Engineer: The target is phosphoribosyl-dephospho-CoA transferase from Nitrobacteraceae, or possibly one domain of it. Its sequence is: MSDPLIPLPLRPHDLLWIDEPRTLISDSSTPAWVFAALDAAPVVVVRRGRAAAGLIPVGIRGAARCERFAGAISVGSVTKRINPSDLLIARHEPSAARFAAIPALRGFSAVEAAWSELRLPWGPVGSVGFELATGIPAATVSSDLDLVIYAVSPLSERDGGALLQSVDAVDGVADIQVETPQGCFSLREYCDGRSLRRRLKTCDGSRLVRDPWSITEGDLQ

The starting design is a 64-residue minibinder: MREELKKIIKARDLDGLLEFSIKYFGKDPAEFLEMVFEQFDNGEVKMEEIVKLAEKLKKEREAQ

Structure prediction before any mutation:
């Protein structure tokens, strides 16, 4: 019997260091750039999804935005794990030159200040999260700042709105995802008030739900 | 159906989208919603592709 879709402390967006990159499992031929990326940094990102027992669904990012590859790794391959929220406590600080050059890195610093009182775990994902976790330059001048908030218990629209408002002036904040035990949703969509239902990305695909923390089968009657 | 769907998509009306799916497909088919959401996320809505899938799903329901 398995617990919830993240039965171990692994969460979507976790960065995992792996010791045997060539054992990556995929449904298709693995492009050469994937192994080149893993040779440069043996780091994969936990994806939302289902995998066979003992396997973790993961993604690998390449240098280009179009270079994304989905696969799975053995739990036994993992040697180190960093959750996005760990990066608020310990990370590779960008050099002064990188900080000056990369808007998304400056944006993260601004969000960190604006959300200093936020008690929910949160952190950077995407290229910013990867760079802060590995020390390897990944964010570019055109990179967005993507963020995740982990909310085990309901986050009200009022509280979510306050979080959005506090970073309104921060350039480059493109995506703020909220992770619940049931799946993830866009904070901006949640707070925009246009619809009663929200898009929730779950392990079984996207759903339209009234409450991202309490999915009922009757919502789809 | 076509004009109703175009209005829903242009307005990003998620409640209307669900009601539309039930009305014409009898349920909320995951394939349709995933395609619509993918287009929303990519920022390039290809209305005729969405309409074609909706017409296909409606036809499939009618054949059952």
């Amino acid at each position: 019997m398995s617990d919830p879709l993240i039965p171990l402390p692994l969460r979507p967006h976790d960065l995992l260091w792996i010791d045997e990159p060539r054992t990556l499992i995929s449904d298709s031929s693995t492009p050469a750039w994937v192994f080149a990326a893993l040779d440069a940094a043996p780091v994969v990102v936990v994806r939302r999804g289902r995998a066979a027992a003992g396997l973790i669904p993961v993604g690998i990012r390449g240098a280009a935005r179009c270079e994304r590859f989905a696969g799975a790794i053995s739990v036994g391959s993992v040697t180190k794990r960093i959750n996005p929220s760990d990066l608020l406590i310990a990370r590779h600080e960008p050099s002064a030159a990188r900080f000056a050059a990369i808007p998304a890195l400056r944006g993260f610093s601004a969000v960190e200040a604006a959300w200093s009182e936020l008690r929910l775990p949160w952190g950077p994902v995407g290229s910013v999260g990867f760079e802060l976790a590995t020390g390897i330059p990944a964010a570019t001048v055109s990179s967005d700042l993507d963020l995740v908030i982990y909310a085990v218990s309901p986050l009200s629209e009022r509280d979510g709105g306050a979080l959005l408002q506090s970073v309104d002036a921060v350039d480059g904040v493109a995506d703020i995802q909220v992770e619940t035990p049931q799946g993830c949703f866009s904070l901006r969509e949640y707070c925009d008030g246009r619809s009663l239902r929200r898009r929730l990305k779950t392990c079984d695909g996207s759903r339209l739900v009234r409450d991202p923390w309490s999915i009922t089968e009757g919502d789809l009657q | 159906m076509r004009e109703e769907l175009k209005k829903i998509i242009k307005a990003r009306d998620l409640d209307g989208l669900l009601e539309f799916s039930i009305k014409y497909f009898g349920k909320d088919p995951a394939e349709f919603l995933e395609m619509v959401f993918e287009q929303f996320d990519n920022g390039e809505v290809k209305m005729e592709e969405i309409v074609k899938l909706a017409e296909k799903l409606k036809k499939e329901r009618e054949a059952q």

Where does it sit?

Analyst: On strands and loops near the target's C-terminus, mainly Ser195 to Arg199, Ser206 and Leu208, which face the binder's second and third helices. All structures and binding effects here are computed, with none measured.

Engineer: Explain what the first change to the binder, F37G, does to binding.

Analyst: It greatly enhances predicted binding. Phe37, in the third helix, lies against the target's Arg199, Ser206 and Leu208, whereas glycine only grazes Arg199. With the ring gone, the binder's Leu33 gains packing against target Ser206 and Arg207. The bulky ring may have been keeping the helix from settling onto the strand. This variant becomes the baseline, the design on which further changes are made.

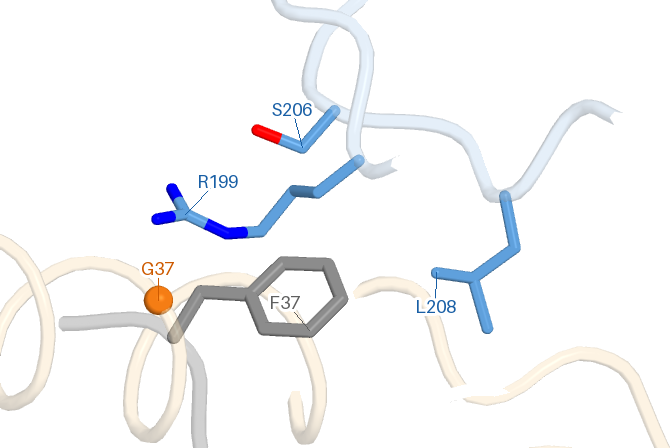
F37G beside target Arg199, Ser206 and Leu208, with the old side chain gray, the new residue orange and the target's residues blue. Here and below, any dashes link polar atoms that lie close in one sampled model; some don't hold up in repeat predictions, and the text doesn't count them.

Engineer: Characterise the binding outcome of E34Q.

Analyst: Severely impaired binding is predicted. The binder's Glu34, also in the third helix, hydrogen-bonds to both the backbone and the side chain of target Ser206. The glutamine variant has no reliable placement, so its contacts are unknown. Glutamine is similar in size but neutral, which suggests that this spot prefers a carboxylate, the stronger hydrogen-bond acceptor.

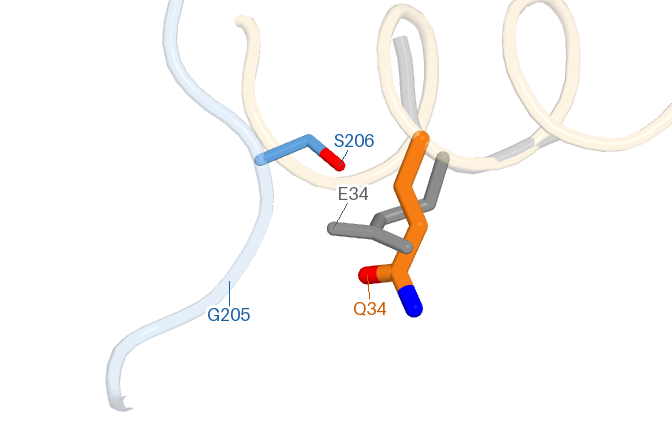
E34Q laid onto the earlier pose, near target Gly205 and Ser206.

Engineer: If we make L14E and L33I together, do we lose affinity?

Analyst: Yes, predicted affinity falls sharply. Leu14, in the binder's second helix, rests against target Glu189, Arg198 and Leu208, with a backbone hydrogen bond to Ser195. The binder's Leu33 covers target Arg199 and Ser206 through Leu208. No trustworthy complex emerges for the variant. Burying an acid near Glu189 could be costly, as could moving the branch point at position 33, but this step cannot separate the two.

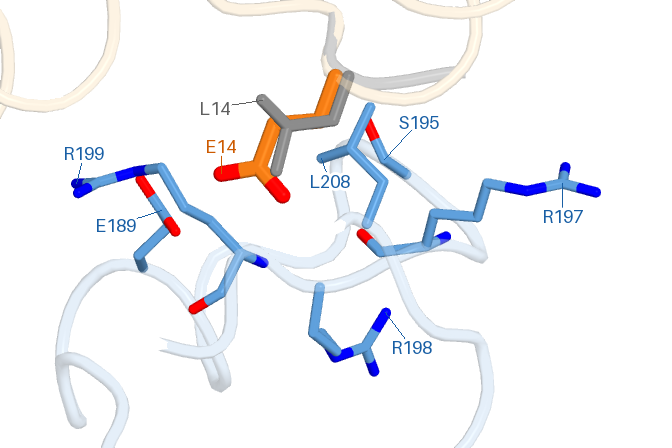
L14E laid onto the earlier pose, among target Glu189, Ser195, Arg198 and Leu208.

Engineer: Is the E34D variant worth synthesizing if my goal is tighter binding?

Analyst: Probably not; computed binding looks about the same. Aspartate makes the same hydrogen bonds as glutamate to the backbone and side chain of target Ser206. A shorter reach seems acceptable when the carboxylate remains. The baseline keeps Glu34.

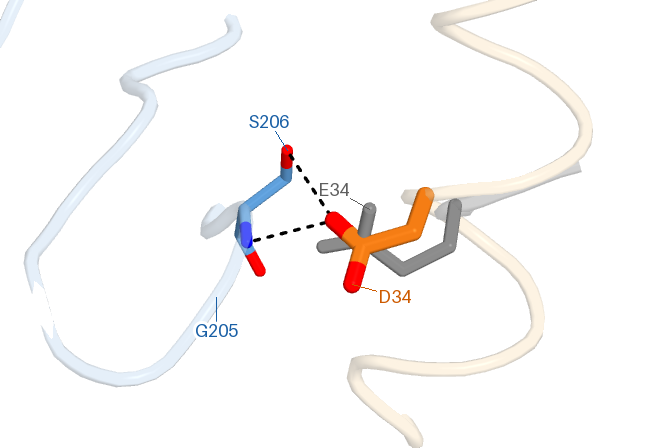
E34D beside target Gly205 and Ser206.

Engineer: What consequence does E34V with F40W have for binding?

Analyst: Modelled binding becomes much weaker, and the binder's position is uncertain. Valine's side chain cannot replace the hydrogen bonds from Glu34 to target Ser206. Further along the third helix, Phe40 only brushes target Arg199, and tryptophan adds bulk there. Losing the carboxylate is a plausible cause, given E34Q, though the tryptophan may contribute.

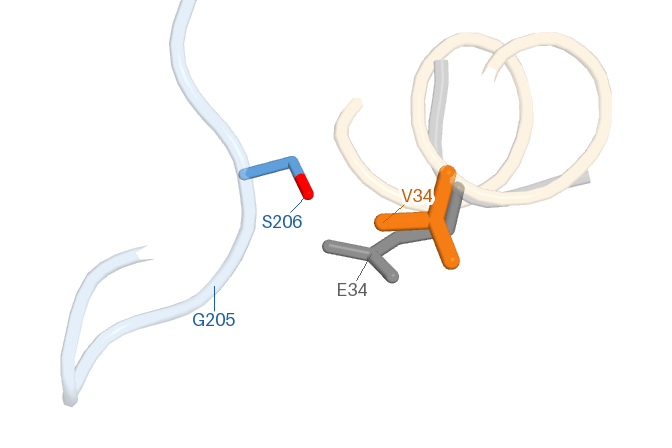
E34V laid onto the earlier pose, near target Gly205 and Ser206.

Engineer: Explain what L14Y and G37V do together.

Analyst: They strongly impair predicted binding, leaving no dependable arrangement to inspect. Tyrosine puts a large ring where the binder's Leu14 fits among target Glu189, Arg198 and Leu208. Valine returns bulk to position 37, where glycine hardly meets target Arg199. Either change could crowd the interface.

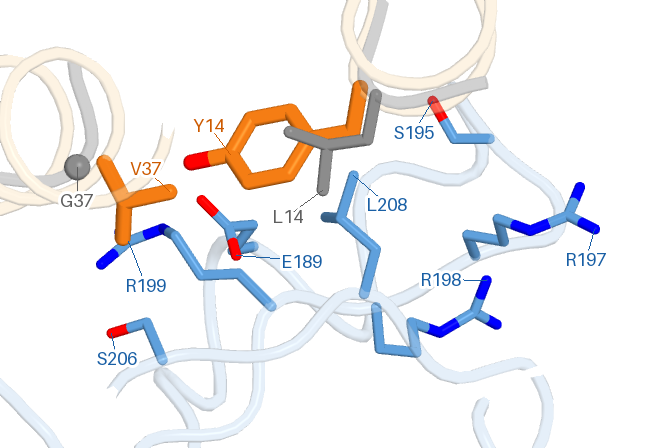
L14Y and G37V laid onto the earlier pose, with target Glu189, Arg198, Arg199, Ser206 and Leu208.

Engineer: How would you characterise the outcome of D41E?

Analyst: Heavily impaired binding, by the prediction. Asp41, in the binder's third helix, forms salt bridges with target Arg199 and Lys201 in the baseline. Glutamate keeps the charge, yet the variant cannot be placed with confidence. I infer that geometry matters here, since an extra methylene may carry the carboxylate past the point where it meets both partners.

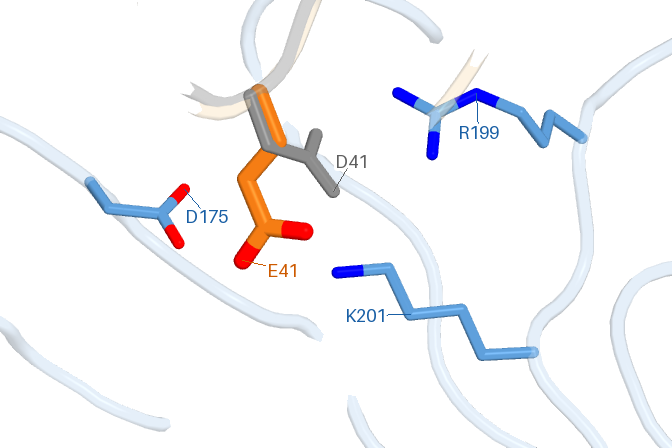
D41E laid onto the earlier pose, near target Asp175, Arg199 and Lys201.

Engineer: If we make L18H, do we lose affinity?

Analyst: No, we are predicted to gain it. Leu18, in the second helix, lies against target Arg197 and Leu208. Histidine gives up Leu208 but stays against Arg197 and adds a hydrogen bond to it. A flat ring with a nitrogen acceptor plausibly suits an arginine neighbour better than plain hydrocarbon does. L18H joins F37G in the baseline.

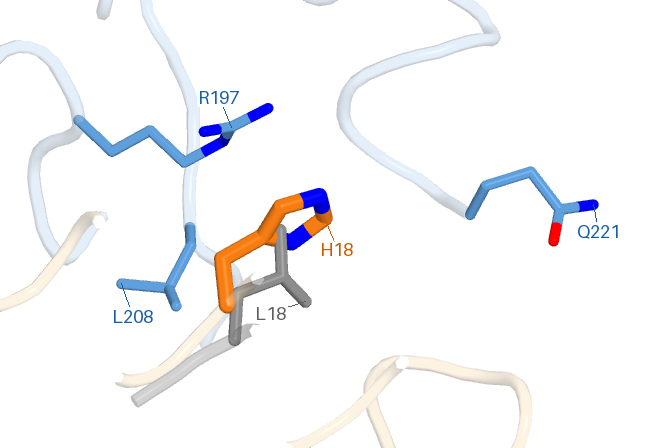
L18H beside target Arg197, Leu208 and Gln221.

Engineer: For tighter binding, is D13L worth making?

Analyst: No, it is expected to bind far worse. Asp13 sits in the loop before the binder's second helix and makes only glancing contact with target Ser195, while the leucine variant yields no credible complex. The contacts don't explain this loss. Aspartate often caps the start of a helix, so a role in the binder's own fold is possible.

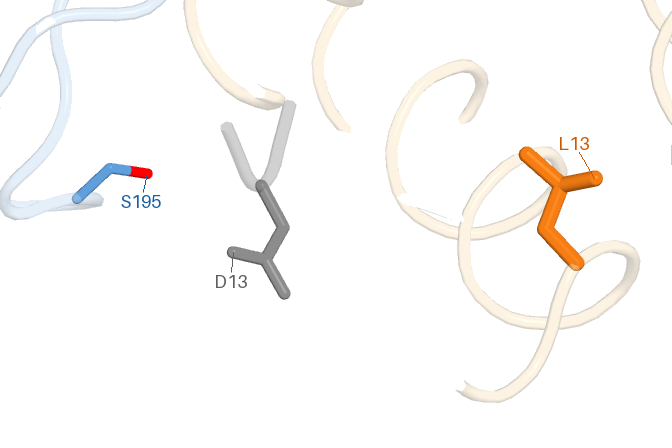
D13L laid onto the earlier pose, near target Ser195.

Engineer: What consequence does A11S have?

Analyst: Essentially none; predicted binding is about level. Ala11, in the binder's first helix, hydrogen-bonds through its backbone to target Arg194, and serine does likewise. A main-chain bond is presumably indifferent to which small side chain is attached. The baseline retains alanine.

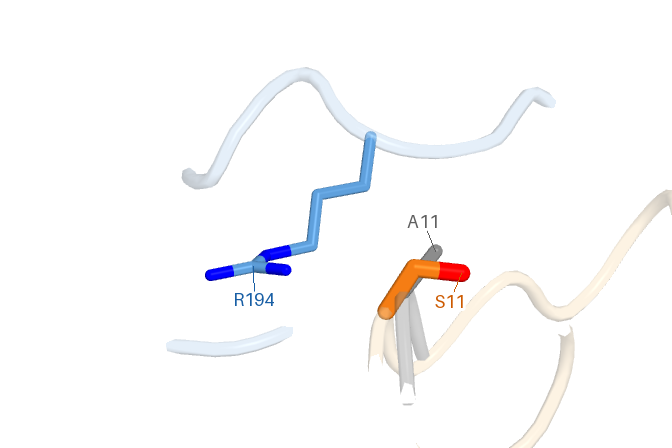
A11S beside target Arg194.

Engineer: Explain what L14I does to binding.

Analyst: It greatly impairs modelled binding. In this baseline, Leu14 nestles among target Glu189, Arg198, Arg199 and Leu208, and its backbone bonds to Ser195. With isoleucine the binder shifts, and the residue meets Arg197, Arg199 and Leu208, losing Glu189, Arg198 and the backbone bond. The two side chains are isomers, so shape is the likely issue: isoleucine branches closer to the main chain.

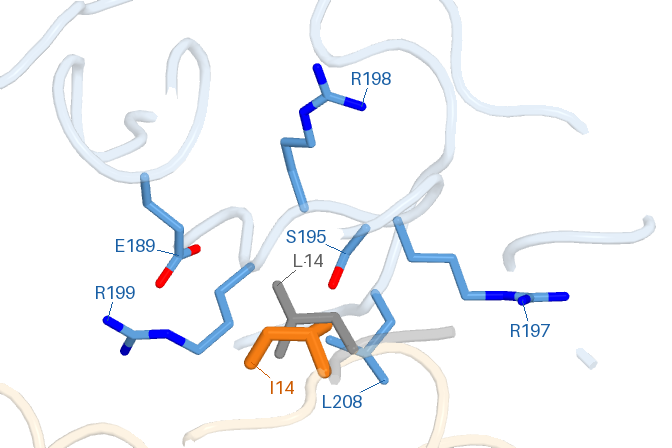
L14I among target Glu189, Ser195, Arg197, Arg198, Arg199 and Leu208.

Engineer: Characterise the outcome of D15E combined with L33F.

Analyst: Much poorer predicted binding, with no clear way for the binder to dock. Asp15, in the second helix, lies against target Ser195 and Leu196, hydrogen-bonds to the backbone of Leu196 and Arg197, and forms a salt bridge with Arg197. A longer acid could upset that network. Phenylalanine could also be too large where the binder's Leu33 meets target Arg199 and Ser206 through Leu208. This step alone cannot assign the loss.

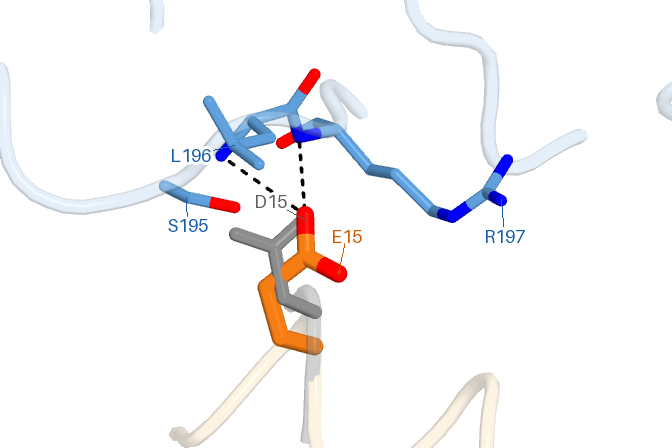
D15E near target Ser195, Leu196 and Arg197.

Engineer: If we make D15E alone, do we lose affinity?

Analyst: Yes, computed affinity drops steeply. Glutamate keeps the salt bridge with target Arg197, leans against that residue and bonds through its own backbone to Ser195. However, the hydrogen bonds to the backbone of Leu196 and Arg197 disappear, as does the bond from the binder's Leu14 to Ser195. Aspartate's short reach appears to fit this loop in a way that charge cannot replace. D15E could therefore account for the previous step, leaving the effect of L33F unknown.

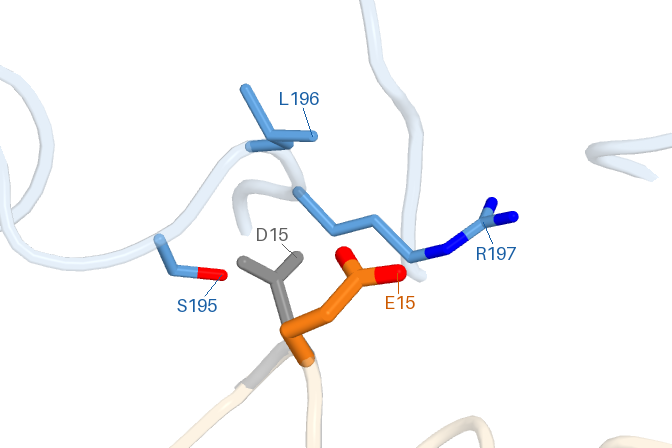
D15E beside target Ser195, Leu196 and Arg197.

Engineer: Is a variant with D28Q and E34D worth synthesizing for tighter binding?

Analyst: Yes, likely worth it, as predicted binding improves. Asp28, in a binder loop, only skims target Leu208 and Gln221. Glutamine lies against Leu208 and hydrogen-bonds to the backbone of Leu208 and Asp219. In this baseline Glu34 bonds only to the backbone of target Ser206, while Asp34 engages its side chain too. Elsewhere, the binder's Leu17 gains packing with Leu208, and its Phe40 with Arg199, which Leu33 no longer contacts.

Glutamine is longer than aspartate and can both donate and accept hydrogen bonds, which may suit exposed backbone. E34D alone made little difference, pointing toward D28Q, but that was on an earlier baseline, so the credit is uncertain. Both changes are carried forward.

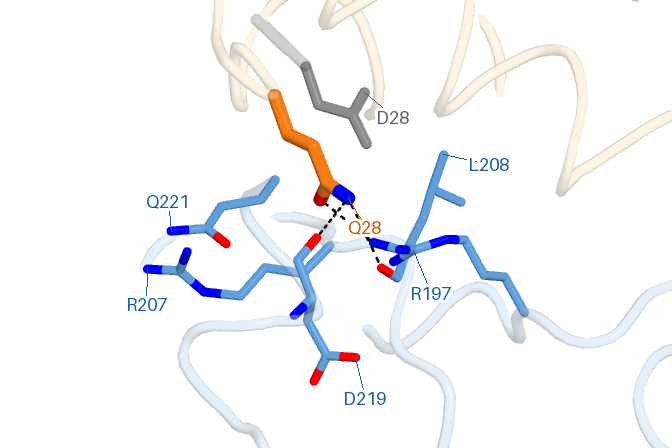
D28Q among target Arg197, Arg207, Leu208, Asp219 and Gln221.

Engineer: What is the consequence of D41P?

Analyst: Predicted binding becomes far weaker, and no convincing complex forms in the model. Proline cannot make the salt bridges that the binder's Asp41 forms with target Arg199 and Lys201. It also lacks a backbone amide hydrogen and may distort the third helix.

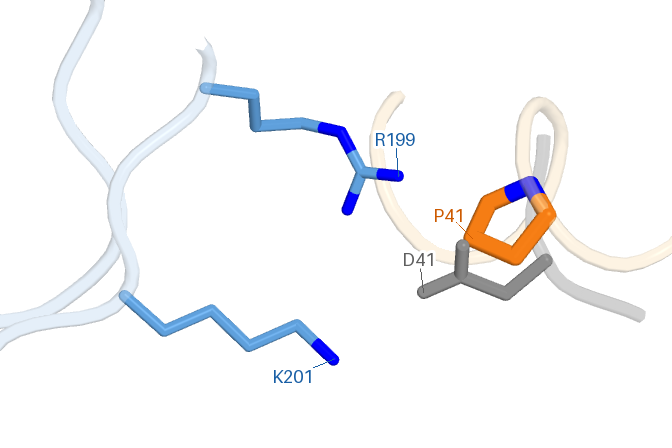
D41P laid onto the earlier pose, near target Arg199 and Lys201.

Engineer: Explain what F40I does to binding.

Analyst: It leaves predicted binding roughly unchanged. The binder's Phe40 now rests on target Arg199, while isoleucine makes only light contact with Glu189 and Arg199. The ring's packing apparently adds little, and the baseline keeps phenylalanine.

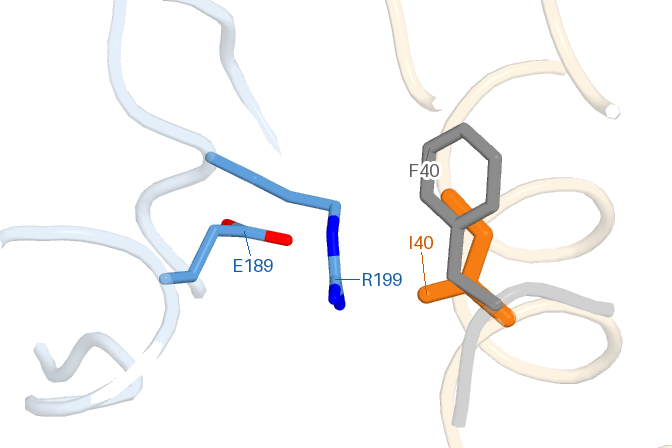
F40I beside target Glu189 and Arg199.

Engineer: Which design ranks best overall?

Analyst: The one carrying F37G, L18H, D28Q and E34D. It is predicted to bind far better than the start, with a confidently modelled interface. Its sequence is: MREELKKIIKARDLDGLHEFSIKYFGKQPAEFLDMVGEQFDNGEVKMEEIVKLAEKLKKEREAQ

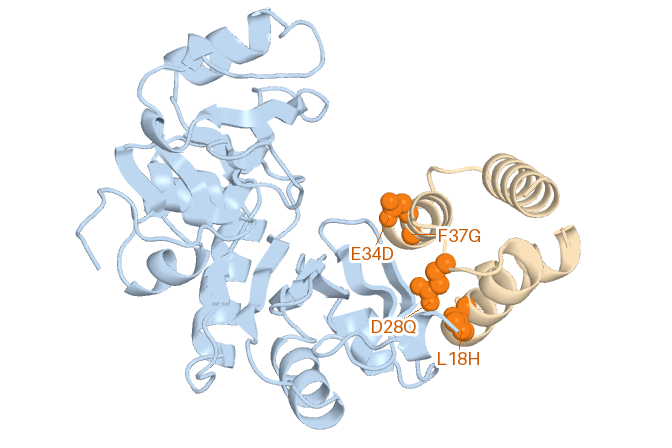
The whole final complex, with the target pale blue, the binder pale orange and the side chains that differ from the start as orange spheres.

Engineer: What does this target want from a binder?

Analyst: The predictions favor precisely placed acids around a closely fitted hydrophobic patch. On the binder, that means aspartate at 15 for the backbone of target Leu196 and Arg197, aspartate at 41 for Arg199 and Lys201, and either acid at 34 for Ser206. Leucine suits binder position 14, against target Glu189 and Arg198. The binder's Leu33 covers Ser206 through Leu208, though its replacements appear only in paired changes.

They also favor glycine at binder position 37, histidine at 18 to hydrogen-bond with target Arg197, and glutamine at 28, in company with Asp34, to reach the target's backbone. Positions 11 and 40 tolerate serine and isoleucine, respectively. They argue against lengthening the acids at 15 or 41, removing the charge at 34, or placing leucine at 13, isoleucine at 14, phenylalanine at 37 or proline at 41.